# Mutating an antibody Fv against a lipoyl-binding domain

The target is a lipoyl-binding domain-containing protein from Alphaproteobacteria.

Target sequence: MKIRVKVPKLGLTIEEVTLSSWEKNEGDSVAADEVIATVEGDKANFEVVSPAAGRLLQRVANVGDLVPIGGEIAIVEIG

Starting Fv, numbered sequentially along each chain: VH: EVQLVESGGGLIQPGGSLRLSCAASGLTLKSYSLHWVRQAPGKGLEWVSVLQVRSPPSYADSVKGRFTISRNNSKNTLYLQMNSLRAEDTAIYYCARRSQFGFKSWGQGTLVTVSS VL: DIQMTQSPSSVSASVGDRVTITCRASQGIDGLVAWYQQKPGKAPQLLIYADSNLQSGVPPRFSGSGSGTDFTLTITSLQPEDFASYYCQQYTFNTGSTFGGGTKVEIK

Computed backbone of the complex, before any changes:
Amino acid sequence: MKIRVKVPKLGLTIEEVTLSSWEKNEGDSVAADEVIATVEGDKANFEVVSPAAGRLLQRVANVGDLVPIGGEIAIVEIG
Amino acid sequence: EVQLVESGGGLIQPGGSLRLSCAASGLTLKSYSLHWVRQAPGKGLEWVSVLQVRSPPSYADSVKGRFTISRNNSKNTLYLQMNSLRAEDTAIYYCARRSQFGFKSWGQGTLVTVSS
Amino acid sequence: DIQMTQSPSSVSASVGDRVTITCRASQGIDGLVAWYQQKPGKAPQLLIYADSNLQSGVPPRFSGSGSGTDFTLTITSLQPEDFASYYCQQYTFNTGSTFGGGTKVEIK
């Protein structure tokens, strides 16, 4: 089963972010709530977590990409 | 099972220093956003500080410049160094792990009493 | 910084009553509100996240609602285990987090 990891709502007026770094590699095991990526808004960085335990199957976004709130950045395989 | 266990609280005079510890089991602390939250006796909850995975730490204005959050990855332990303690710092101090939208895991707390 | 003004500070209620607790934020924070239950001598427990989503294992008599600056926790039929203190929380990752002042729900 695959879960799509999306940029969550992060704050008051943030509509898009830049993917600034990955904290996990494709193939890595991840736990629920473990930080997998860092994104950058206008004035601060935010950390995106895996919603479930599994394996980071794909890093969909690249470092430097502009991603809207709700945009997909990763796929986590569970089960 | 995830467990967070705080320690290092005690009685200290104003102007003194303490270092709180939060030992973790069932998770690797370096991969999580980690928080300190305090609660004065009979009062509500007050956020104190966050240690993020990559980004710089942040502090509540009431403790900025006096408290320092850090972690030792090999000991899987979060710390709060508290300097220049004041009576209003008297509280139970909890460590907590952020989920996507809130604090899902909390320790039992450790009591800090700042009194002459 | 975003302030959370929580009311009432306490409420006396009977088993079976409906209890409503409100939080007002100093600015709009849609999607960023959590609610916690705390029993004496225990750490807080997450009840509601992102304004209205129930945390796993939380009974359906708890509900969260609201938008903009006004948010509400409702207990539709108070049970004996619900006598506790309740806190709202806002979180924005760039300004940290703030809690409301708390509401103690006591047996009448």

All structures and binding effects here are computed, not measured, and may be mistaken.

## CDR-H1, CDR-H2 and the light-chain rim

The first candidate is heavy-chain S55→L + light-chain G31→N. The serine grazes target T38, N45 and E47, and the glycine just reaches target K9. The pair is predicted to impair binding, so the starting Fv remains our reference, the design to beat. The variant has no reliable pose to show which mutation is responsible.

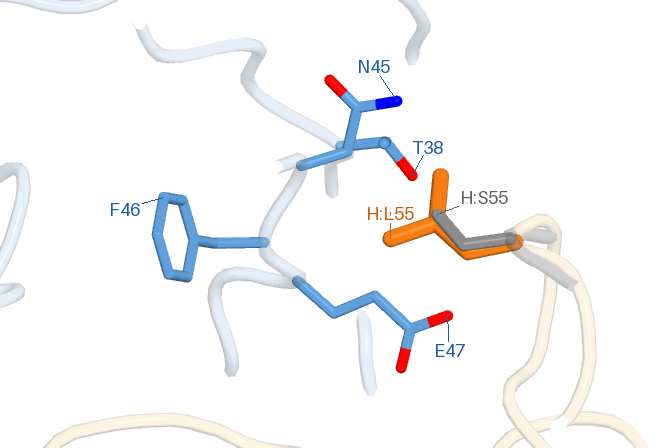
Heavy-chain S55→L beside target T38 and N45–E47, with the old side chain gray, the new one orange and target residues blue. Only one of the repeated predictions is pictured each time, with dashes for its possible hydrogen bonds; the text follows the consensus of the predictions, so the two can differ.

Next comes heavy-chain S31→N + light-chain G31→N. This serine hydrogen-bonds to target E34 and pairs backbones with V35, while the glycine lies by K9. In the model, the combination seems to hurt binding badly, and no clear pose emerges. Suspicion falls on the light-chain asparagine, which both candidates share.

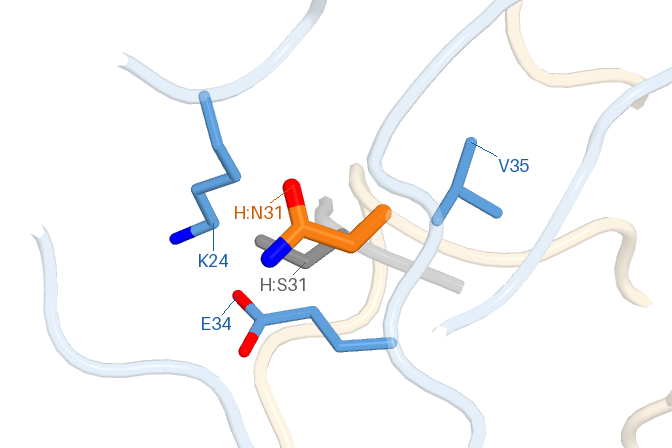
Heavy-chain S31→N, overlaid on the reference pose, near target K24, E34 and V35.

Heavy-chain Y32→S + light-chain G31→D replaces a ring lying against target D33 and E34, along with the same glycine. Predicted binding weakens sharply, with no dependable placement. Serine probably cannot cover the surface that the ring does, though the aspartate may also contribute.

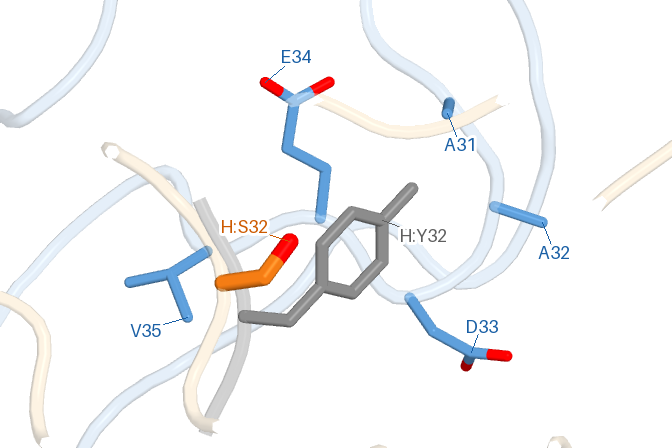
Heavy-chain Y32→S beside target A31–V35.

In heavy-chain Q52→F + light-chain F93→R, the glutamine starts against target E47 and the phenylalanine against L10 and F46. Basically, this leaves computed binding as it was, and the reference stays. The new ring still meets E47, the arginine finds no stable partner, and heavy-chain R54 and R98 lose hydrogen bonds to E47. The contacts do not explain why these losses cost so little.

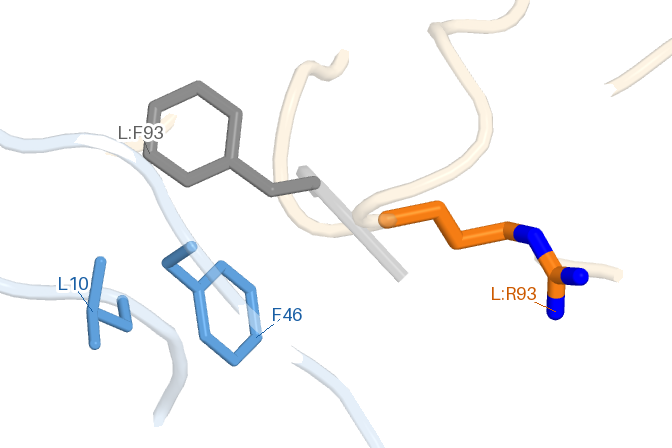
Light-chain F93→R near target L10 and F46.

Heavy-chain Y32→L + heavy-chain R54→T changes the ring on target D33 and E34, and an arginine that salt-bridges E23 and hydrogen-bonds to S21 and E47. The prediction is a far less potent binder without a settled pose. Losing either the flat ring or the positive charge could plausibly matter on this acidic surface.

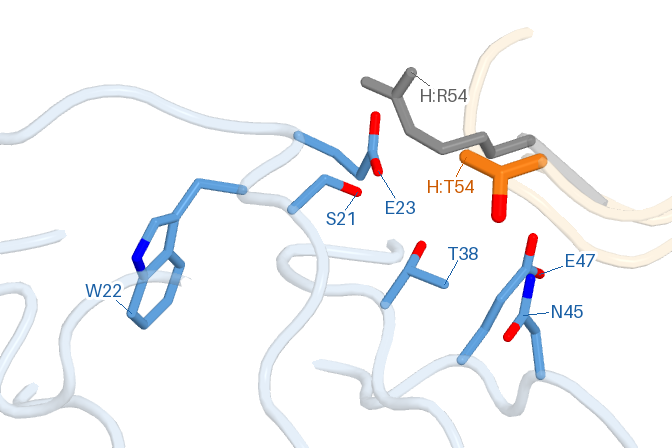
Heavy-chain R54→T, overlaid on the reference pose, among target S21, E23, T38 and E47.

## CDR-H3 and its neighbouring loops

Heavy-chain R98→N + light-chain D30→N alters an arginine bonded to the backbone of target E47 and an aspartate skimming K9. The variant is expected to fall far short of the reference and cannot be placed with confidence. Asparagine may lack the arginine's reach, but that bond has already proved dispensable in another candidate, so the explanation is incomplete.

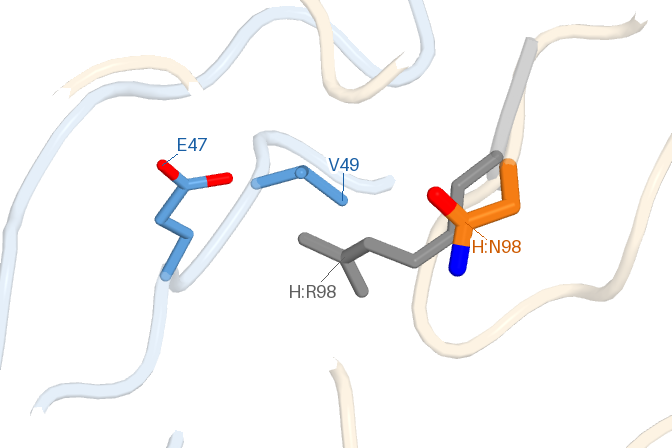
Heavy-chain R98→N near target E47 and V49.

Heavy-chain S55→V + heavy-chain S99→Q enlarges two serines, the first brushing target T38, N45 and E47, the second D33. The pair is predicted to impair binding severely. Crowding is conceivable, but there is no trustworthy pose in which to check.

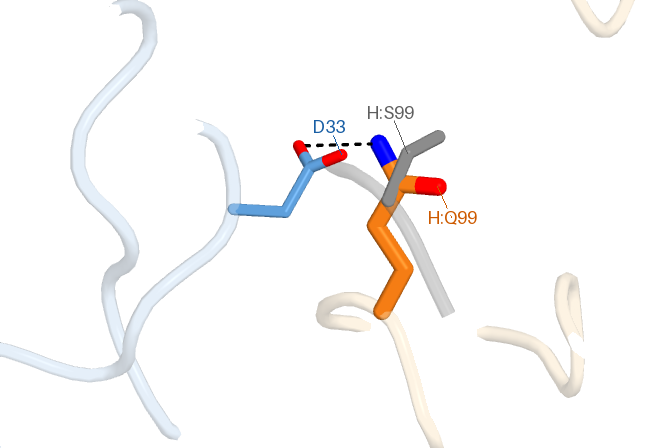
Heavy-chain S99→Q beside target D33.

## The D33–E34 loop and the E47 strand

Heavy-chain Y32→F + light-chain F93→G changes the ring on target D33 and E34 and the ring on L10 and F46. This seems not to matter for modelled binding, and neither mutation is kept. Heavy-chain F32 preserves the packing, suggesting that the hydroxyl is optional. The glycine makes only faint contact, and heavy-chain R98 again loses its bond to target E47.

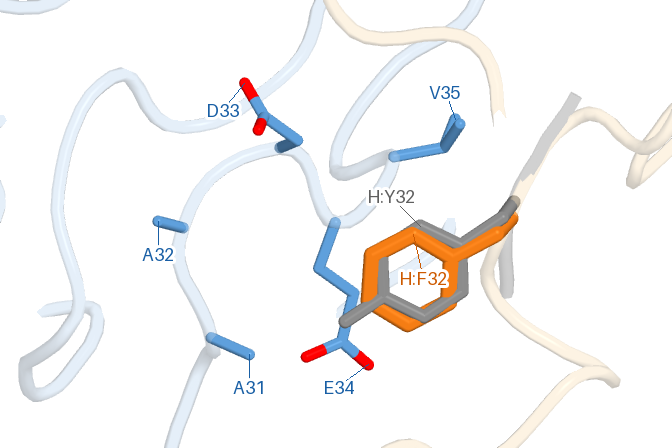
Heavy-chain Y32→F beside target A31–V35.

Heavy-chain S31→N + heavy-chain S55→L revisits the serine bonded to target E34 and V35 and the serine at the edge of the E47 strand. Predicted binding strengthens, and this becomes the reference. The asparagine keeps the old bonds, while the leucine lies across target T38, N45, F46 and E47 and bonds to E47 through its backbone. That added surface probably outweighs the packing that heavy-chain V53 and R54 lose on target E23 and S21. Both mutations fare poorly alongside light-chain G31→N, which further implicates that change.

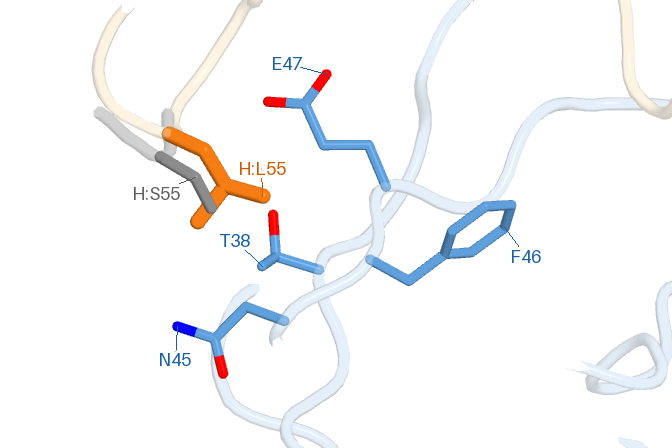
Heavy-chain S55→L beside target T38 and N45–E47.

Heavy-chain Y32→V + light-chain N94→Q replaces the ring on target D33 and E34 and an asparagine now only grazing F46. The net effect is a large drop in computed binding, with no convincing pose. Serine, leucine and valine at heavy-chain 32 all accompany large losses while phenylalanine does not, so an aromatic ring appears to be needed.

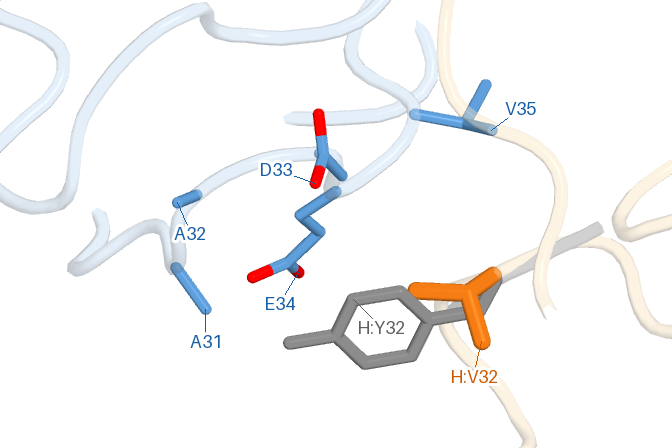
Heavy-chain Y32→V beside target A31–V35.

## Around the P8–L12 loop

In light-chain G31→N + light-chain F93→Y, the glycine borders target K9, and the phenylalanine has no persistent contact in this reference. The model suggests a much less potent binder and offers no firm placement. Every candidate with asparagine or aspartate at light-chain 31 has lost ground, perhaps because the loop has little room there.

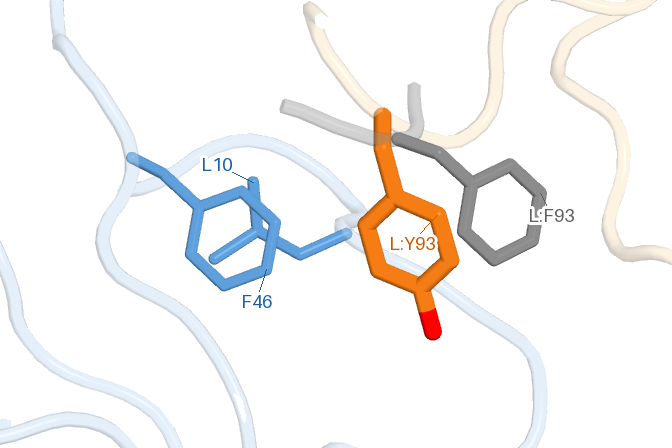
Light-chain F93→Y near target L10 and F46.

Heavy-chain F101→Y + light-chain T92→N changes a ring resting on target P8 and a threonine skimming L10. The variant is expected to surpass the reference, and it takes over. The tyrosine stays on P8 and adds a hydrogen bond to the K9 backbone, while heavy-chain Q100 also settles against P8. Since the asparagine makes no lasting contact, the new hydroxyl is the likelier contributor, though it is not tested alone.

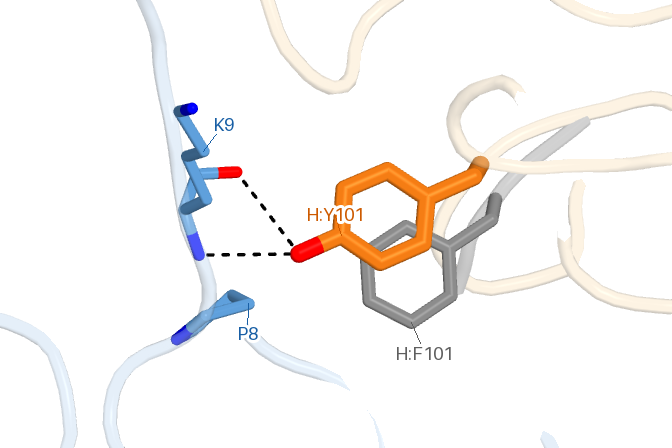
Heavy-chain F101→Y beside target P8 and K9.

## Target D33, V35 and the light-chain edge

Heavy-chain K104→N + light-chain G31→A replaces a lysine salt-bridged to target D33 and the glycine near K9. Predicted binding does not move, so the reference stands. The asparagine hydrogen-bonds to D33, perhaps compensating for the salt bridge. The alanine has no regular contact and light-chain L32 leaves target G11, but a methyl group seems tolerable here.

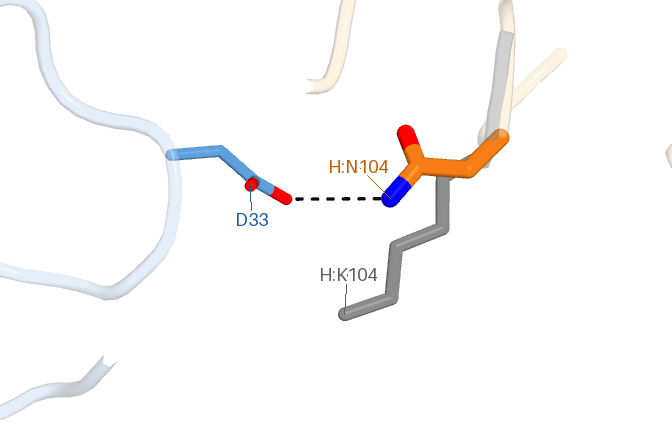
Heavy-chain K104→N beside target D33.

In heavy-chain S33→N + light-chain G28→S, the serine lightly touches target V35 and E47, and the glycine L12. The pair seems to make no difference to computed binding and is set aside. The asparagine bonds to E47, the new serine remains peripheral, heavy-chain R98 meets target F46, and light-chain L32 loses target G11. The added hydrogen bond may merely repay the cost of displacing water.

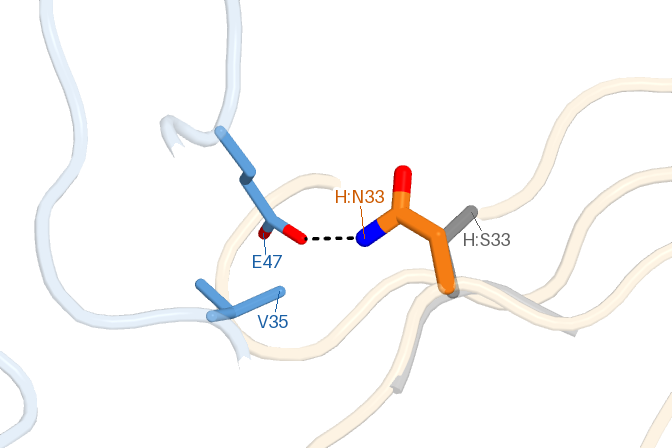
Heavy-chain S33→N near target V35 and E47.

Heavy-chain S33→I + light-chain F93→Y changes that same serine and a ring that, in this reference, sits on target L10 and F46. Modelled binding strengthens, and both mutations carry forward. The isoleucine packs against V35, the tyrosine extends its contacts to P8, and light-chain L32 gains target K9. Nonpolar packing plausibly outweighs the contacts that heavy-chain Q52 and R98 lose with target E47.

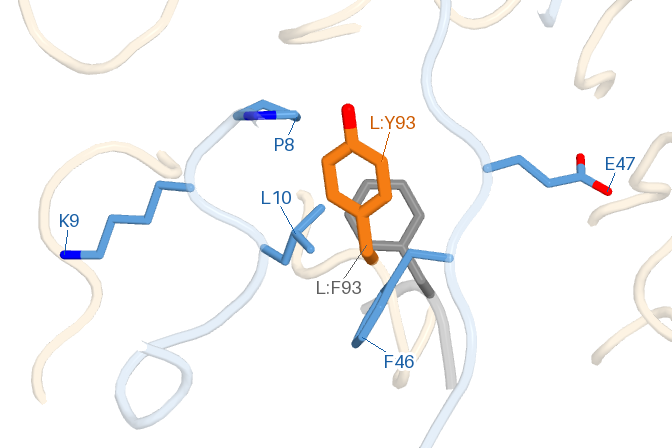
Light-chain F93→Y among target P8, K9, L10, F46 and E47.

Heavy-chain I33→S + heavy-chain Y101→V exchanges the side chains resting on target V35 and P8. This reduces predicted binding, and the reference is retained. The serine hardly reaches V35, the valine holds no contact, and light-chain D30 and L32 let go of target K9. Heavy-chain R98 and S99 gain hydrogen bonds to target E47 and D33, but these apparently cannot replace the lost packing.

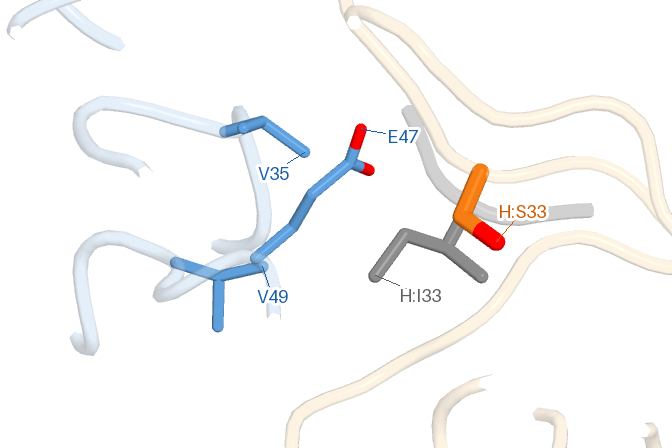
Heavy-chain I33→S near target V35, E47 and V49.

## CDR-H2 over T38 and N45–E47

In heavy-chain L55→F + light-chain Y91→F, the leucine covers target N45, F46 and E47, while the tyrosine has no consistent target contact. The pair is predicted to make the binder more potent, giving a new reference. Heavy-chain F55 and R54 now reach target T38, heavy-chain Q52 returns to target E47, and light-chain Y93 bonds to that glutamate's backbone. Light-chain F91 stays off the target, so any contribution from it is probably indirect.

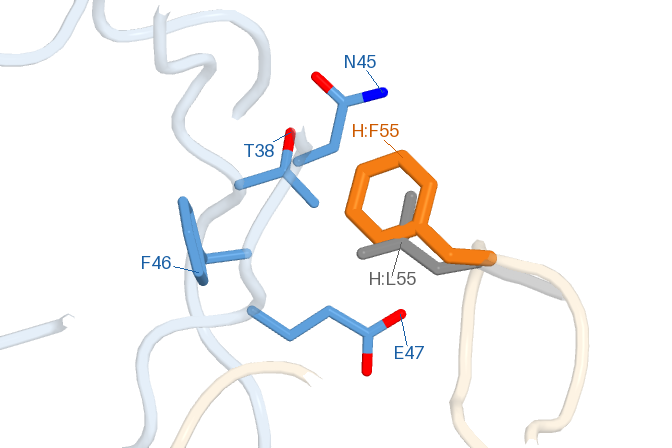
Heavy-chain L55→F beside target T38 and N45–E47.

Heavy-chain Y32→F + heavy-chain F55→L alters the ring on target D33 and E34 and the ring spanning T38 and N45–E47. The variant is expected to roughly equal the reference, which stays. Both positions keep their contacts, although heavy-chain Q52 and R54 lose packing on target E47 and T38. Leucine thus seems about as suitable as phenylalanine, so the preceding gain cannot simply be credited to the larger side chain.

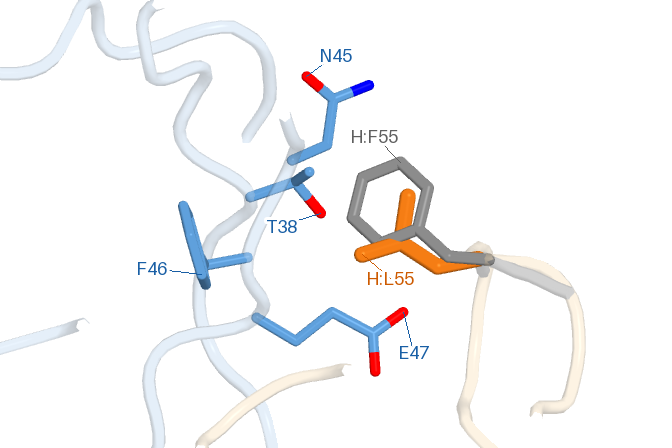
Heavy-chain F55→L beside target T38 and N45–E47.

## The whole interface

The best design carries heavy-chain S31→N + S33→I + S55→F + F101→Y and light-chain Y91→F + T92→N + F93→Y. It is predicted to bind far better than the starting Fv, with a confidently modelled interface.

Final Fv: VH: EVQLVESGGGLIQPGGSLRLSCAASGLTLKNYILHWVRQAPGKGLEWVSVLQVRFPPSYADSVKGRFTISRNNSKNTLYLQMNSLRAEDTAIYYCARRSQYGFKSWGQGTLVTVSS VL: DIQMTQSPSSVSASVGDRVTITCRASQGIDGLVAWYQQKPGKAPQLLIYADSNLQSGVPPRFSGSGSGTDFTLTITSLQPEDFASYYCQQFNYNTGSTFGGGTKVEIK

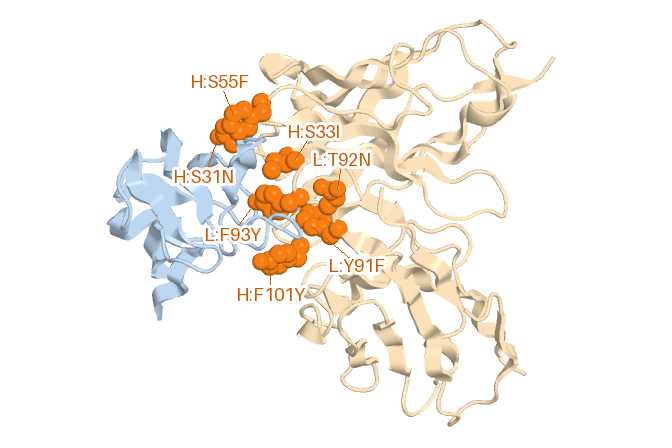
The final complex, with the target pale blue, the binder pale orange and side chains that differ from the start as orange spheres.

The predictions favor nonpolar packing backed by hydrogen bonds to the target's backbone. That means leucine or phenylalanine at heavy-chain 55 over target T38 and N45–E47, and isoleucine at heavy-chain 33 against target V35. Tyrosine can do both jobs: at heavy-chain 101 it covers target P8 and bonds to K9, and at light-chain 93 it covers target P8, L10 and F46 and bonds to E47.

On the acidic surface, they favor an aromatic ring at heavy-chain 32 over target D33 and E34, and a hydrogen-bonding side chain at heavy-chain 31. Heavy-chain R54 and R97 supply positive charge opposite target E23 and D33, while heavy-chain 104 seems to accept a neutral hydrogen-bond donor.

The clearest things to avoid are losing the ring at heavy-chain 32 and placing asparagine or aspartate at light-chain 31, where glycine or alanine fits. Heavy-chain R54→T, S55→V, R98→N and S99→Q and light-chain D30→N and N94→Q also accompany large predicted losses, though each is seen only with a partner mutation.